# Editing a minibinder against a DNA polymerase

The binder covers a helical surface on a DNA-directed DNA polymerase from Candidatus Thermokryptus mobilis. Leucine, isoleucine and aromatic side chains make up much of this patch, alongside charged and polar ones. The binder has 64 residues and three helices.

Target sequence: MILTMLTRYFTMLWKLYELKKVESDPKKLANSLQISQYHIKEYLYHLSKFKEAEIKNAFKYLIEADELIKTSPVDEKVVLSQMIYKIIAGGV

Starting binder: MSPKEILKIMKILLIAAEPFAIKQAKKNGGSAEDAVEFLKKQLKKLDGDPEDDEEEYEEAIKNA

Predicted structure:
């Protein structure tokens, strides 16, 4: 389910954002968060693309999209595409 | 479920959001062209690959 995967992704970015304040070694970051050493480089690169506020606001939009899908006869793809736009544009 | 695959899904969804982006731009006094240019900029921002852009990756992980 795409919404669940996106929630885990932004949760991981947020955890990395917080842990990077006290740990700079990618190997230690990966071990602490149980991220594959194979994926930690990509997560850190992705983290660099977002400001703190954008990551925080992503959770607001994820919750709103989840509620809309559960409570309304909506096209899930349309809801998710608008959600992603808000995440990306809302933090500008 | 790799971070690269998630980013690819986000790019697909962002492309699909073009009609919404145009609508939002027009509400704010902008044009469809403004919305398309904004989306192109955001897609480019999401595009990088640390293996293909080692210099930018190394700069990013050094952290300011």
């Amino acid at each position: 389910m795409i919404l669940t995967m996106l929630t885990r992704y932004f949760t991981m970015l947020w955890k990395l954002y917080e842990l990077k304040k006290v740990e700079s070694d990618p190997k230690k970051l990966a071990n602490s968060l149980q991220i594959s050493q194979y994926h930690i480089k990509e997560y850190l690169y992705h983290l660099s693309k977002f400001k703190e506020a954008e990551i925080k606001n992503a959770f607001k939009y994820l919750i709103e999209a989840d509620e809309l899908i559960k409570t309304s006869p909506v096209d899930e793809k349309v809801v998710l595409s608008q959600m992603i736009y808000k995440i990306i544009a809302g933090g500008v | 479920m790799s971070p690269k695959e998630i980013l690819k899904i986000m790019k697909i969804l962002l492309i699909a959001a073009e009609p919404f982006a145009i609508k939002q731009a027009k509400k704010n006094g902008g044009s469809a062209e403004d919305a398309v240019e904004f989306l192109k900029k955001q897609l480019k921002k999401l595009d990088g690959d640390p293996e293909d852009d080692e210099e930018e990756y190394e700069e990013a992980i050094k952290n300011a």

All structures here are computed, as is every verdict on whether binding rises, falls or holds; nothing is measured. Each mutant is made from, and compared with, the best design so far, called the template. Edits are always to the binder.

1. Q: What is the predicted binding consequence of M1H with L13K? A: Greatly reduced binding, with no reliable pose. In the template, Met1 rests on target Met5, and Leu13 in the first helix lies against target Leu80, Ser81 and Ile84. A lysine charge probably sits badly on that mostly oily patch, though the histidine may contribute.

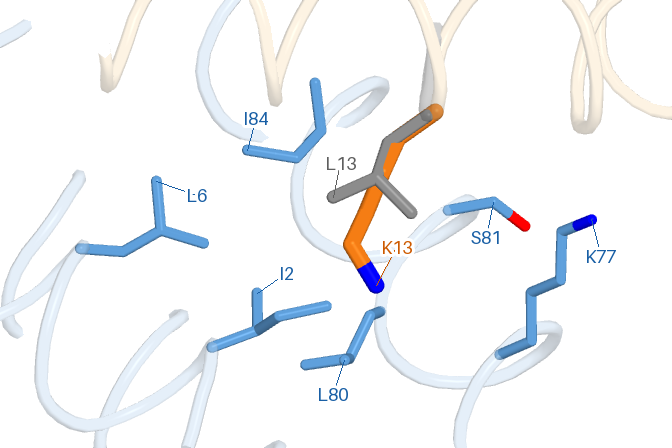
L13K on the template's pose near target Leu80, Ser81 and Ile84, with the old side chain gray, the new one orange and target residues blue. Throughout, dashed lines are the polar contacts of just the one model drawn; the text goes by what most predictions agree on, which may be fewer bonds.

2. Q: Will the target be bound less tightly after M1F and L46P? A: Yes, far less tightly, the prediction says, and the pose is uncertain. The template's Leu46, in the second helix, touches target Ile88. Proline lacks the backbone NH that a helix needs, making it a likelier culprit than the bulkier ring beside target Met5.

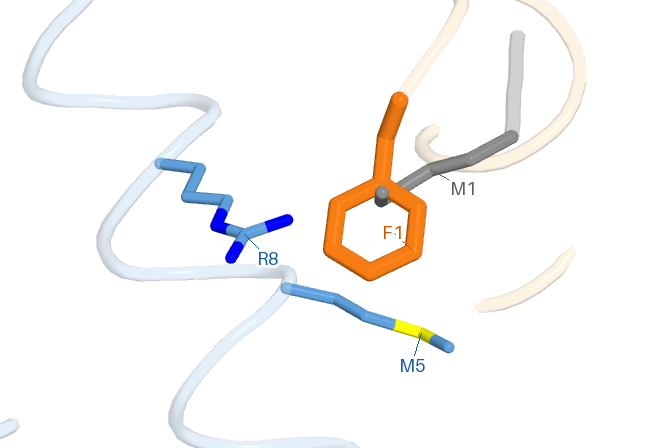
M1F with target Met5 and Arg8.

3. Q: Good or bad for binding: F20L with A60Q? A: Predicted to be bad. Phe20 reaches target Gln82, Tyr85 and Lys86, whereas leucine misses Lys86, suggesting that a ring spans this spot better. In the third helix, Ala60 only grazes the target and glutamine finds no lasting contact.

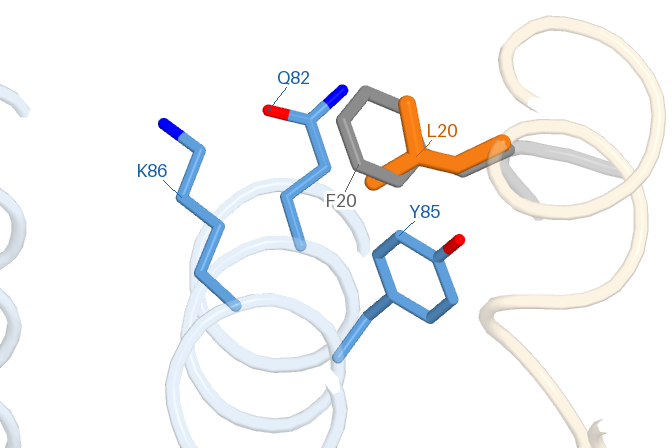
F20L with target Gln82, Tyr85 and Lys86.

4. Q: True or false: P3E, K4M and K45Q would cost the binder some of its binding. A: True; the predicted loss is large, and no clear pose emerges. The template's Pro3 nestles against target His39, Glu42 and Tyr43, with Lys4 also on Glu42. Its Lys45 forms a salt bridge with target Glu54. Removing positive charges and adding a negative one near these glutamates plausibly hurts.

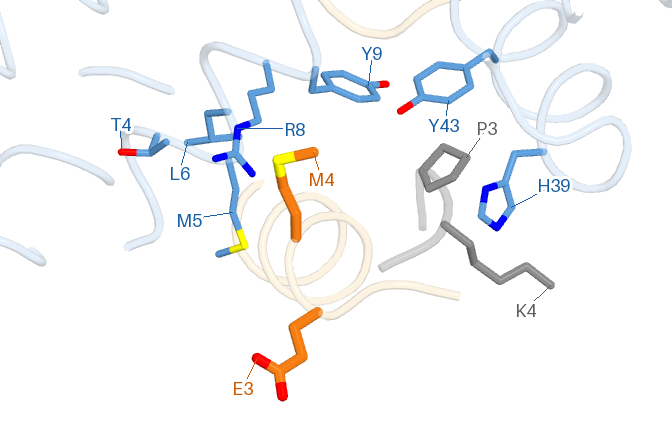
P3E and K4M on the template's pose, near target Tyr9, His39 and Tyr43.

5. Q: How do M10R and N63Q affect the thermodynamic favourability of binding? A: It is predicted to drop sharply, leaving no trustworthy pose. Met10 sits among target Leu6, Tyr9, Phe10 and Ile84, while the binder's Asn63 is peripheral. Burying arginine's charge in that hydrophobic cluster is the probable cost.

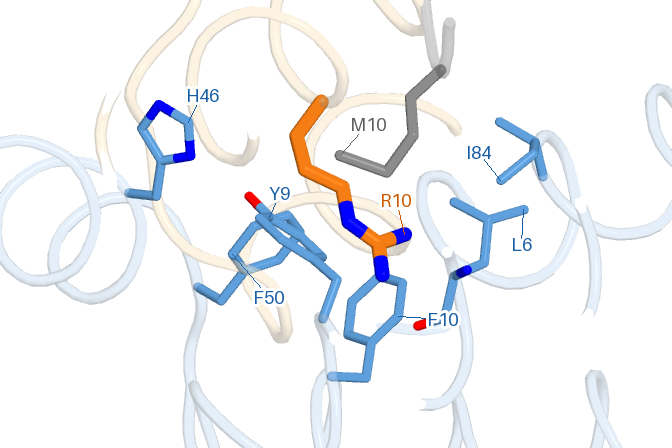
M10R on the template's pose, among target Leu6, Tyr9, Phe10 and Ile84.

6. Q: Which direction does affinity move with A21K and L39V? A: Steeply downward in the prediction, with no settled pose. The template's Ala21 and Leu39 meet target Tyr85 from different helices. Lysine may crowd the ring, and the shorter valine may fail to reach it.

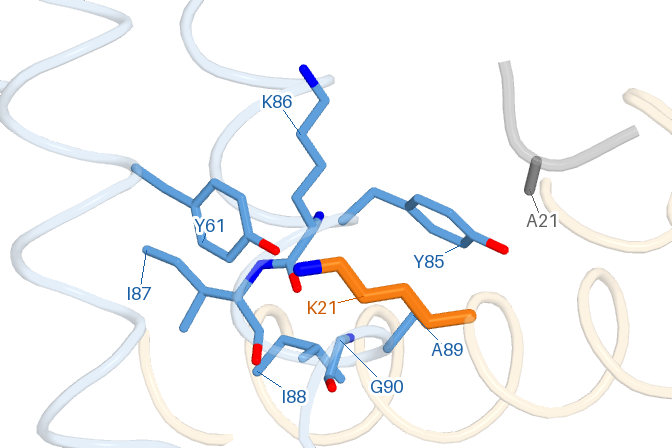
A21K on the template's pose, near target Tyr85, Ile88 and Ala89.

7. Q: What does the combination of Q42L and D53N do to binding? A: It enhances predicted binding, and this mutant becomes the template. In the second helix, Gln42 touches only target Ile88, but leucine adds Tyr85 and Ala89. Matching a nonpolar side chain to a nonpolar surface likely helps, although the edits are not separated. Asn53 loses the aspartate's faint contact with target Tyr45, while the binder's Ala60 settles against that ring.

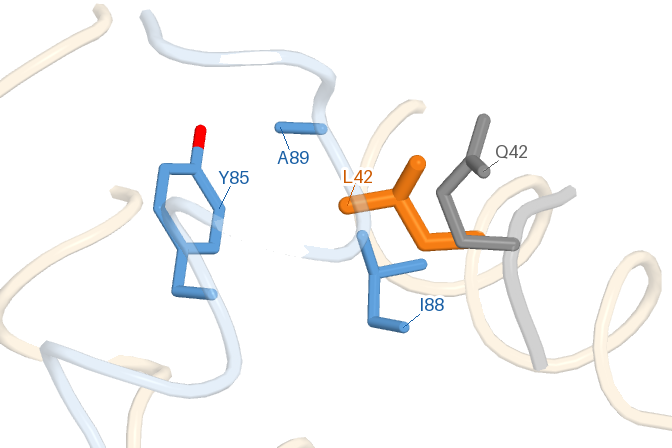
Q42L with target Tyr85, Ile88 and Ala89.

8. Q: Will the binder hold the target less tightly after P3E and L13P? A: Yes, much less tightly by prediction, and it cannot be placed with confidence. Proline at 13 gives up leucine's coverage of target Leu80 and Ile84 and may kink the first helix. Glutamate at 3 again brings a like charge toward target Glu42.

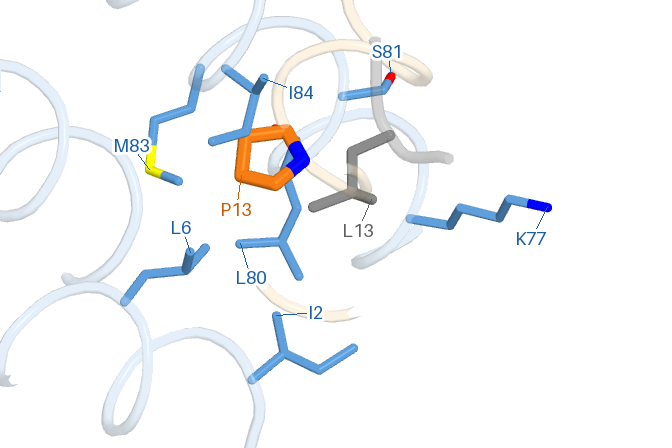
L13P on the template's pose, near target Leu80, Ser81 and Ile84.

9. Q: Are M10L, F20Y and L42A good or bad for binding? A: Bad, as modelled. Leu10 keeps target Leu6, Tyr9 and Ile84 but loses methionine's contact with Phe10. Ala42 merely brushes target Ile88 and lets go of Tyr85 and Ala89, while the binder's Tyr20 keeps phenylalanine's partners. Shorter side chains at 10 and 42 seem the best explanation.

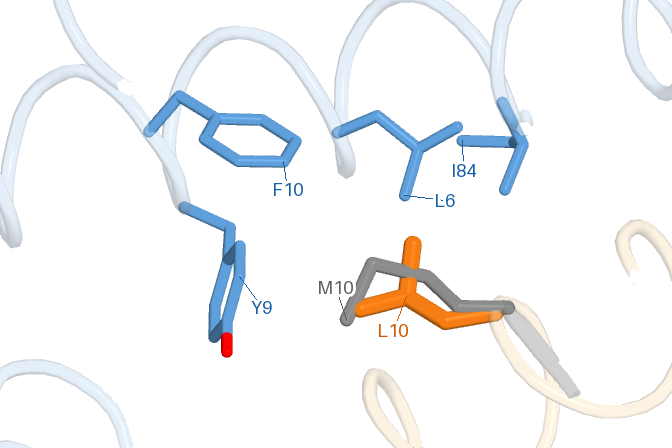
M10L with target Leu6, Tyr9, Phe10 and Ile84.

10. Q: True or false: S2L with I61M would weaken binding. A: True; some predicted binding is lost. Leu2 touches target His39 as serine does, and Met61 stays on target Leu44. However, the third helix loses hydrogen bonds from position 61 to target Lys20 and from Tyr57 to the backbone of target Lys41, so it may sit less snugly.

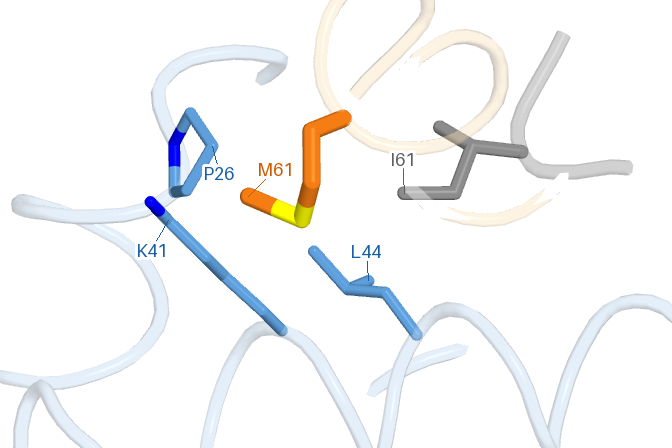
I61M near target Pro26, Lys41 and Leu44, with the old binder laid onto the new pose.

11. Q: How favourable is binding after P3D and A60I? A: Far less favourable in the calculation, with no dependable pose. Aspartate, like glutamate earlier, replaces Pro3 with an acid beside target Glu42. Isoleucine may also be too bulky where the template's Ala60 meets target Tyr45.

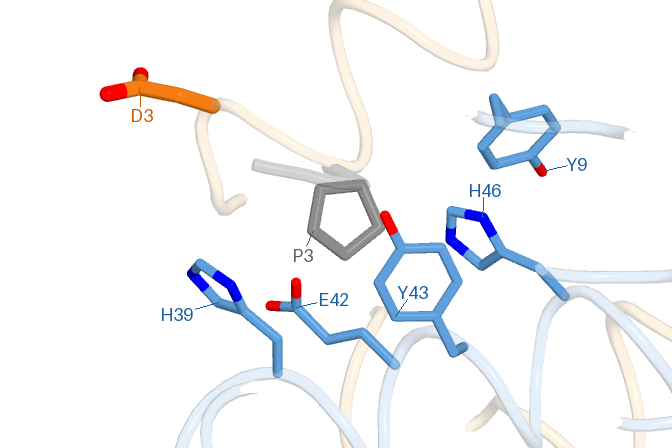
P3D on the template's pose, near target His39, Glu42 and Tyr43.

12. Q: Which way does affinity move with F20Y and E56Q? A: Predicted affinity stays about where it is, and the template is unchanged. Tyr20 covers target Gln82, Tyr85 and Lys86 just as phenylalanine does, so the extra hydroxyl appears tolerated. Gln56 gives up only a marginal contact with target Tyr45.

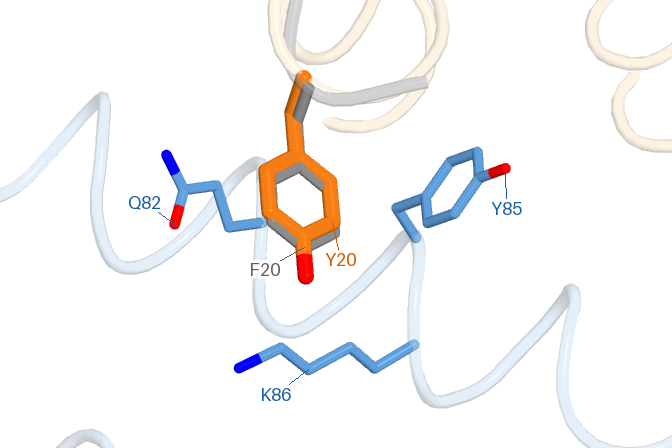
F20Y with target Gln82, Tyr85 and Lys86.

13. Q: In short, what do E18I, F20Y and S31T mean for binding? A: Greatly enhanced predicted binding, and all three enter the template. Tyr20 keeps the same neighbours, and binder positions 18 and 31 have no stable target contact before or after. Elsewhere, the binder's Lys45 gains target Phe50 and its Asp47 hydrogen-bonds to target Tyr45, while some packing on target Tyr85 is lost. These shifts do not clearly explain so large a gain. Since F20Y shows no benefit in the previous mutant, the other edits may act through the binder's fold.

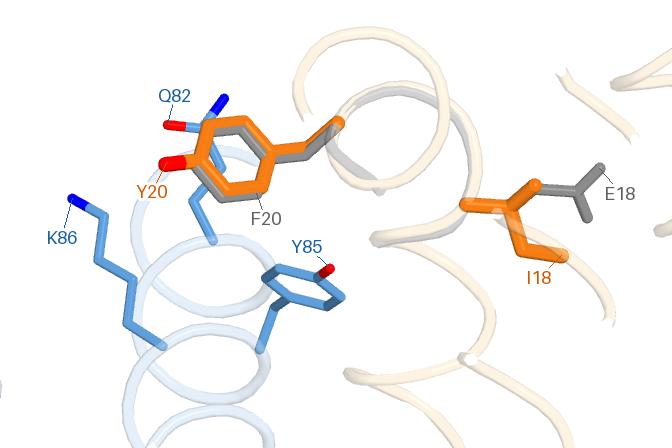
F20Y and E18I, with target Gln82, Tyr85 and Lys86.

14. Q: Is the target bound less tightly after K11R and A35G? A: No, it is predicted to be bound more tightly, and this mutant is the new template. Neither position 11 in the first helix nor 35 in the second holds a contact with the target, before or after, so contacts leave the gain unexplained.

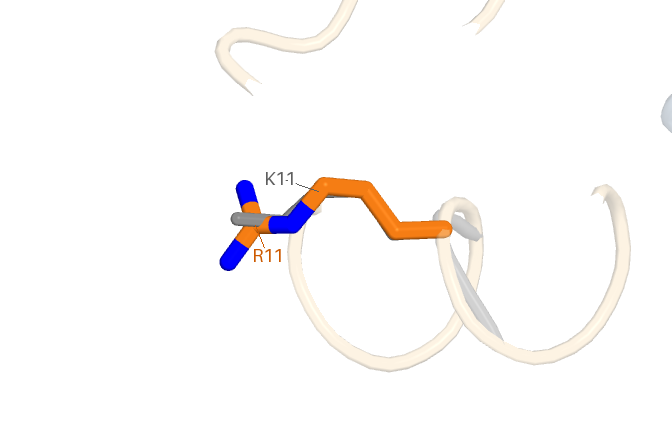
K11R, with no target residue close enough to draw.

15. Q: Good or bad for binding: M1E with K45E? A: Very bad, by prediction, and the pose is unresolved. The template's Lys45 hydrogen-bonds with target Lys49, lies along Phe50 and Ile88, and pairs with Glu54. Reversing its charge would turn that attraction into repulsion. Glutamate is also a doubtful substitute for Met1 against target Met5.

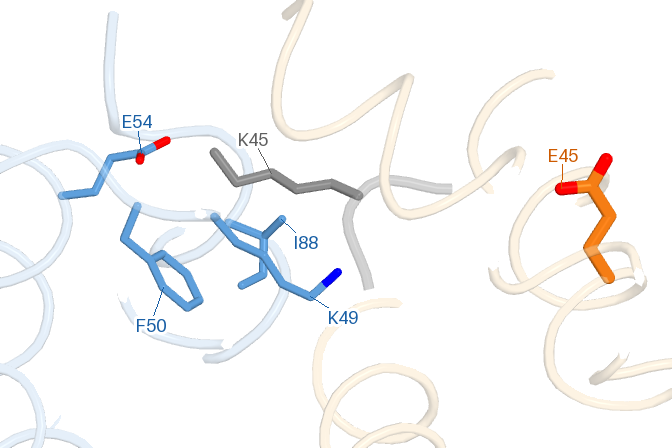
K45E on the template's pose, near target Lys49, Phe50, Glu54 and Ile88.

16. Q: True or false: A21I with K45E would cost binding. A: True; the computed loss is large, with no convincing pose. The same charge reversal with a different partner strengthens the suspicion that target Glu54 needs a positive neighbour. Still, isoleucine could itself crowd target Tyr85 where the small Ala21 fits.

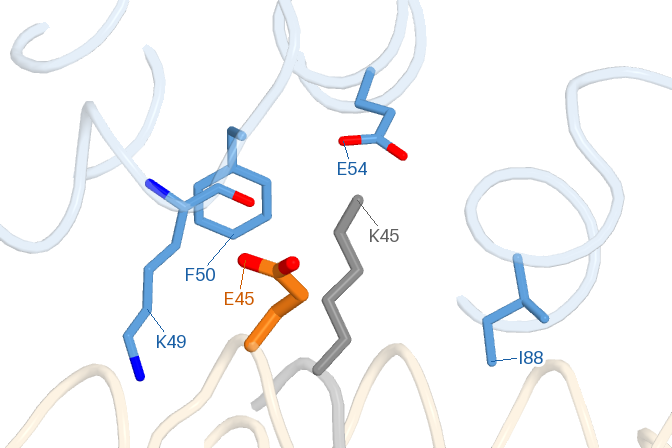
K45E with target Lys49, Phe50, Glu54 and Ile88.

17. Q: What happens to the favourability of binding with L13K, K45T and L46V? A: It falls steeply in the model, and no firm pose is found. Lys13 again brings charge to target Leu80 and Ile84, Thr45 cannot form a salt bridge with target Glu54, and Val46 has less reach toward target Ile88. Any of these could be responsible.

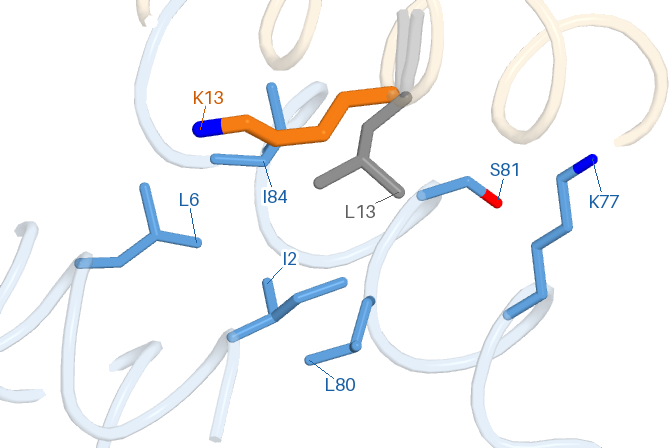
L13K on the template's pose, near target Leu80, Ser81 and Ile84.

The best design is mutant 14, which carries K11R, E18I, F20Y, S31T, A35G, Q42L and D53N. Its predicted binding is far better than the starting binder's, and its interface is modelled with confidence.

Final binder: MSPKEILKIMRILLIAAIPYAIKQAKKNGGTAEDGVEFLKKLLKKLDGDPEDNEEEYEEAIKNA

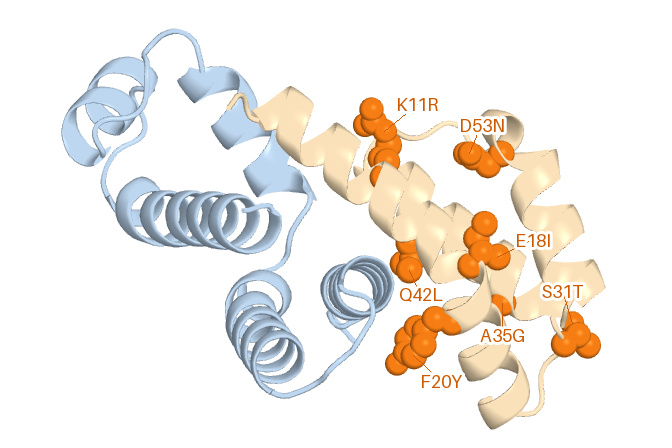
The final complex, with the target pale blue, the binder pale orange and side chains that differ from the start as orange spheres.

So what does this target want? Every mutant combines edits, so the preferences at single positions are inferences. The predictions favour a hydrophobic centre, with binder Met10 reaching into target Leu6, Tyr9, Phe10 and Ile84, and binder Leu13 and Leu14 flanking Ile84. Around target Tyr85 and Ile88, they favour an aromatic ring at binder position 20, a small alanine at 21, and leucines at 39, 42 and 46. At the edges, they favour keeping the binder's Pro3 against target His39, Glu42 and Tyr43, and its Lys45 paired with target Glu54. Positions away from the interface also appear to matter, for reasons the contacts do not reveal.

The predictions argue against charges at binder positions 10 and 13, acids at 3 and 45, prolines at 13 and 46, bulk at 21, and shorter side chains where the binder has to reach the target's hydrophobic surface.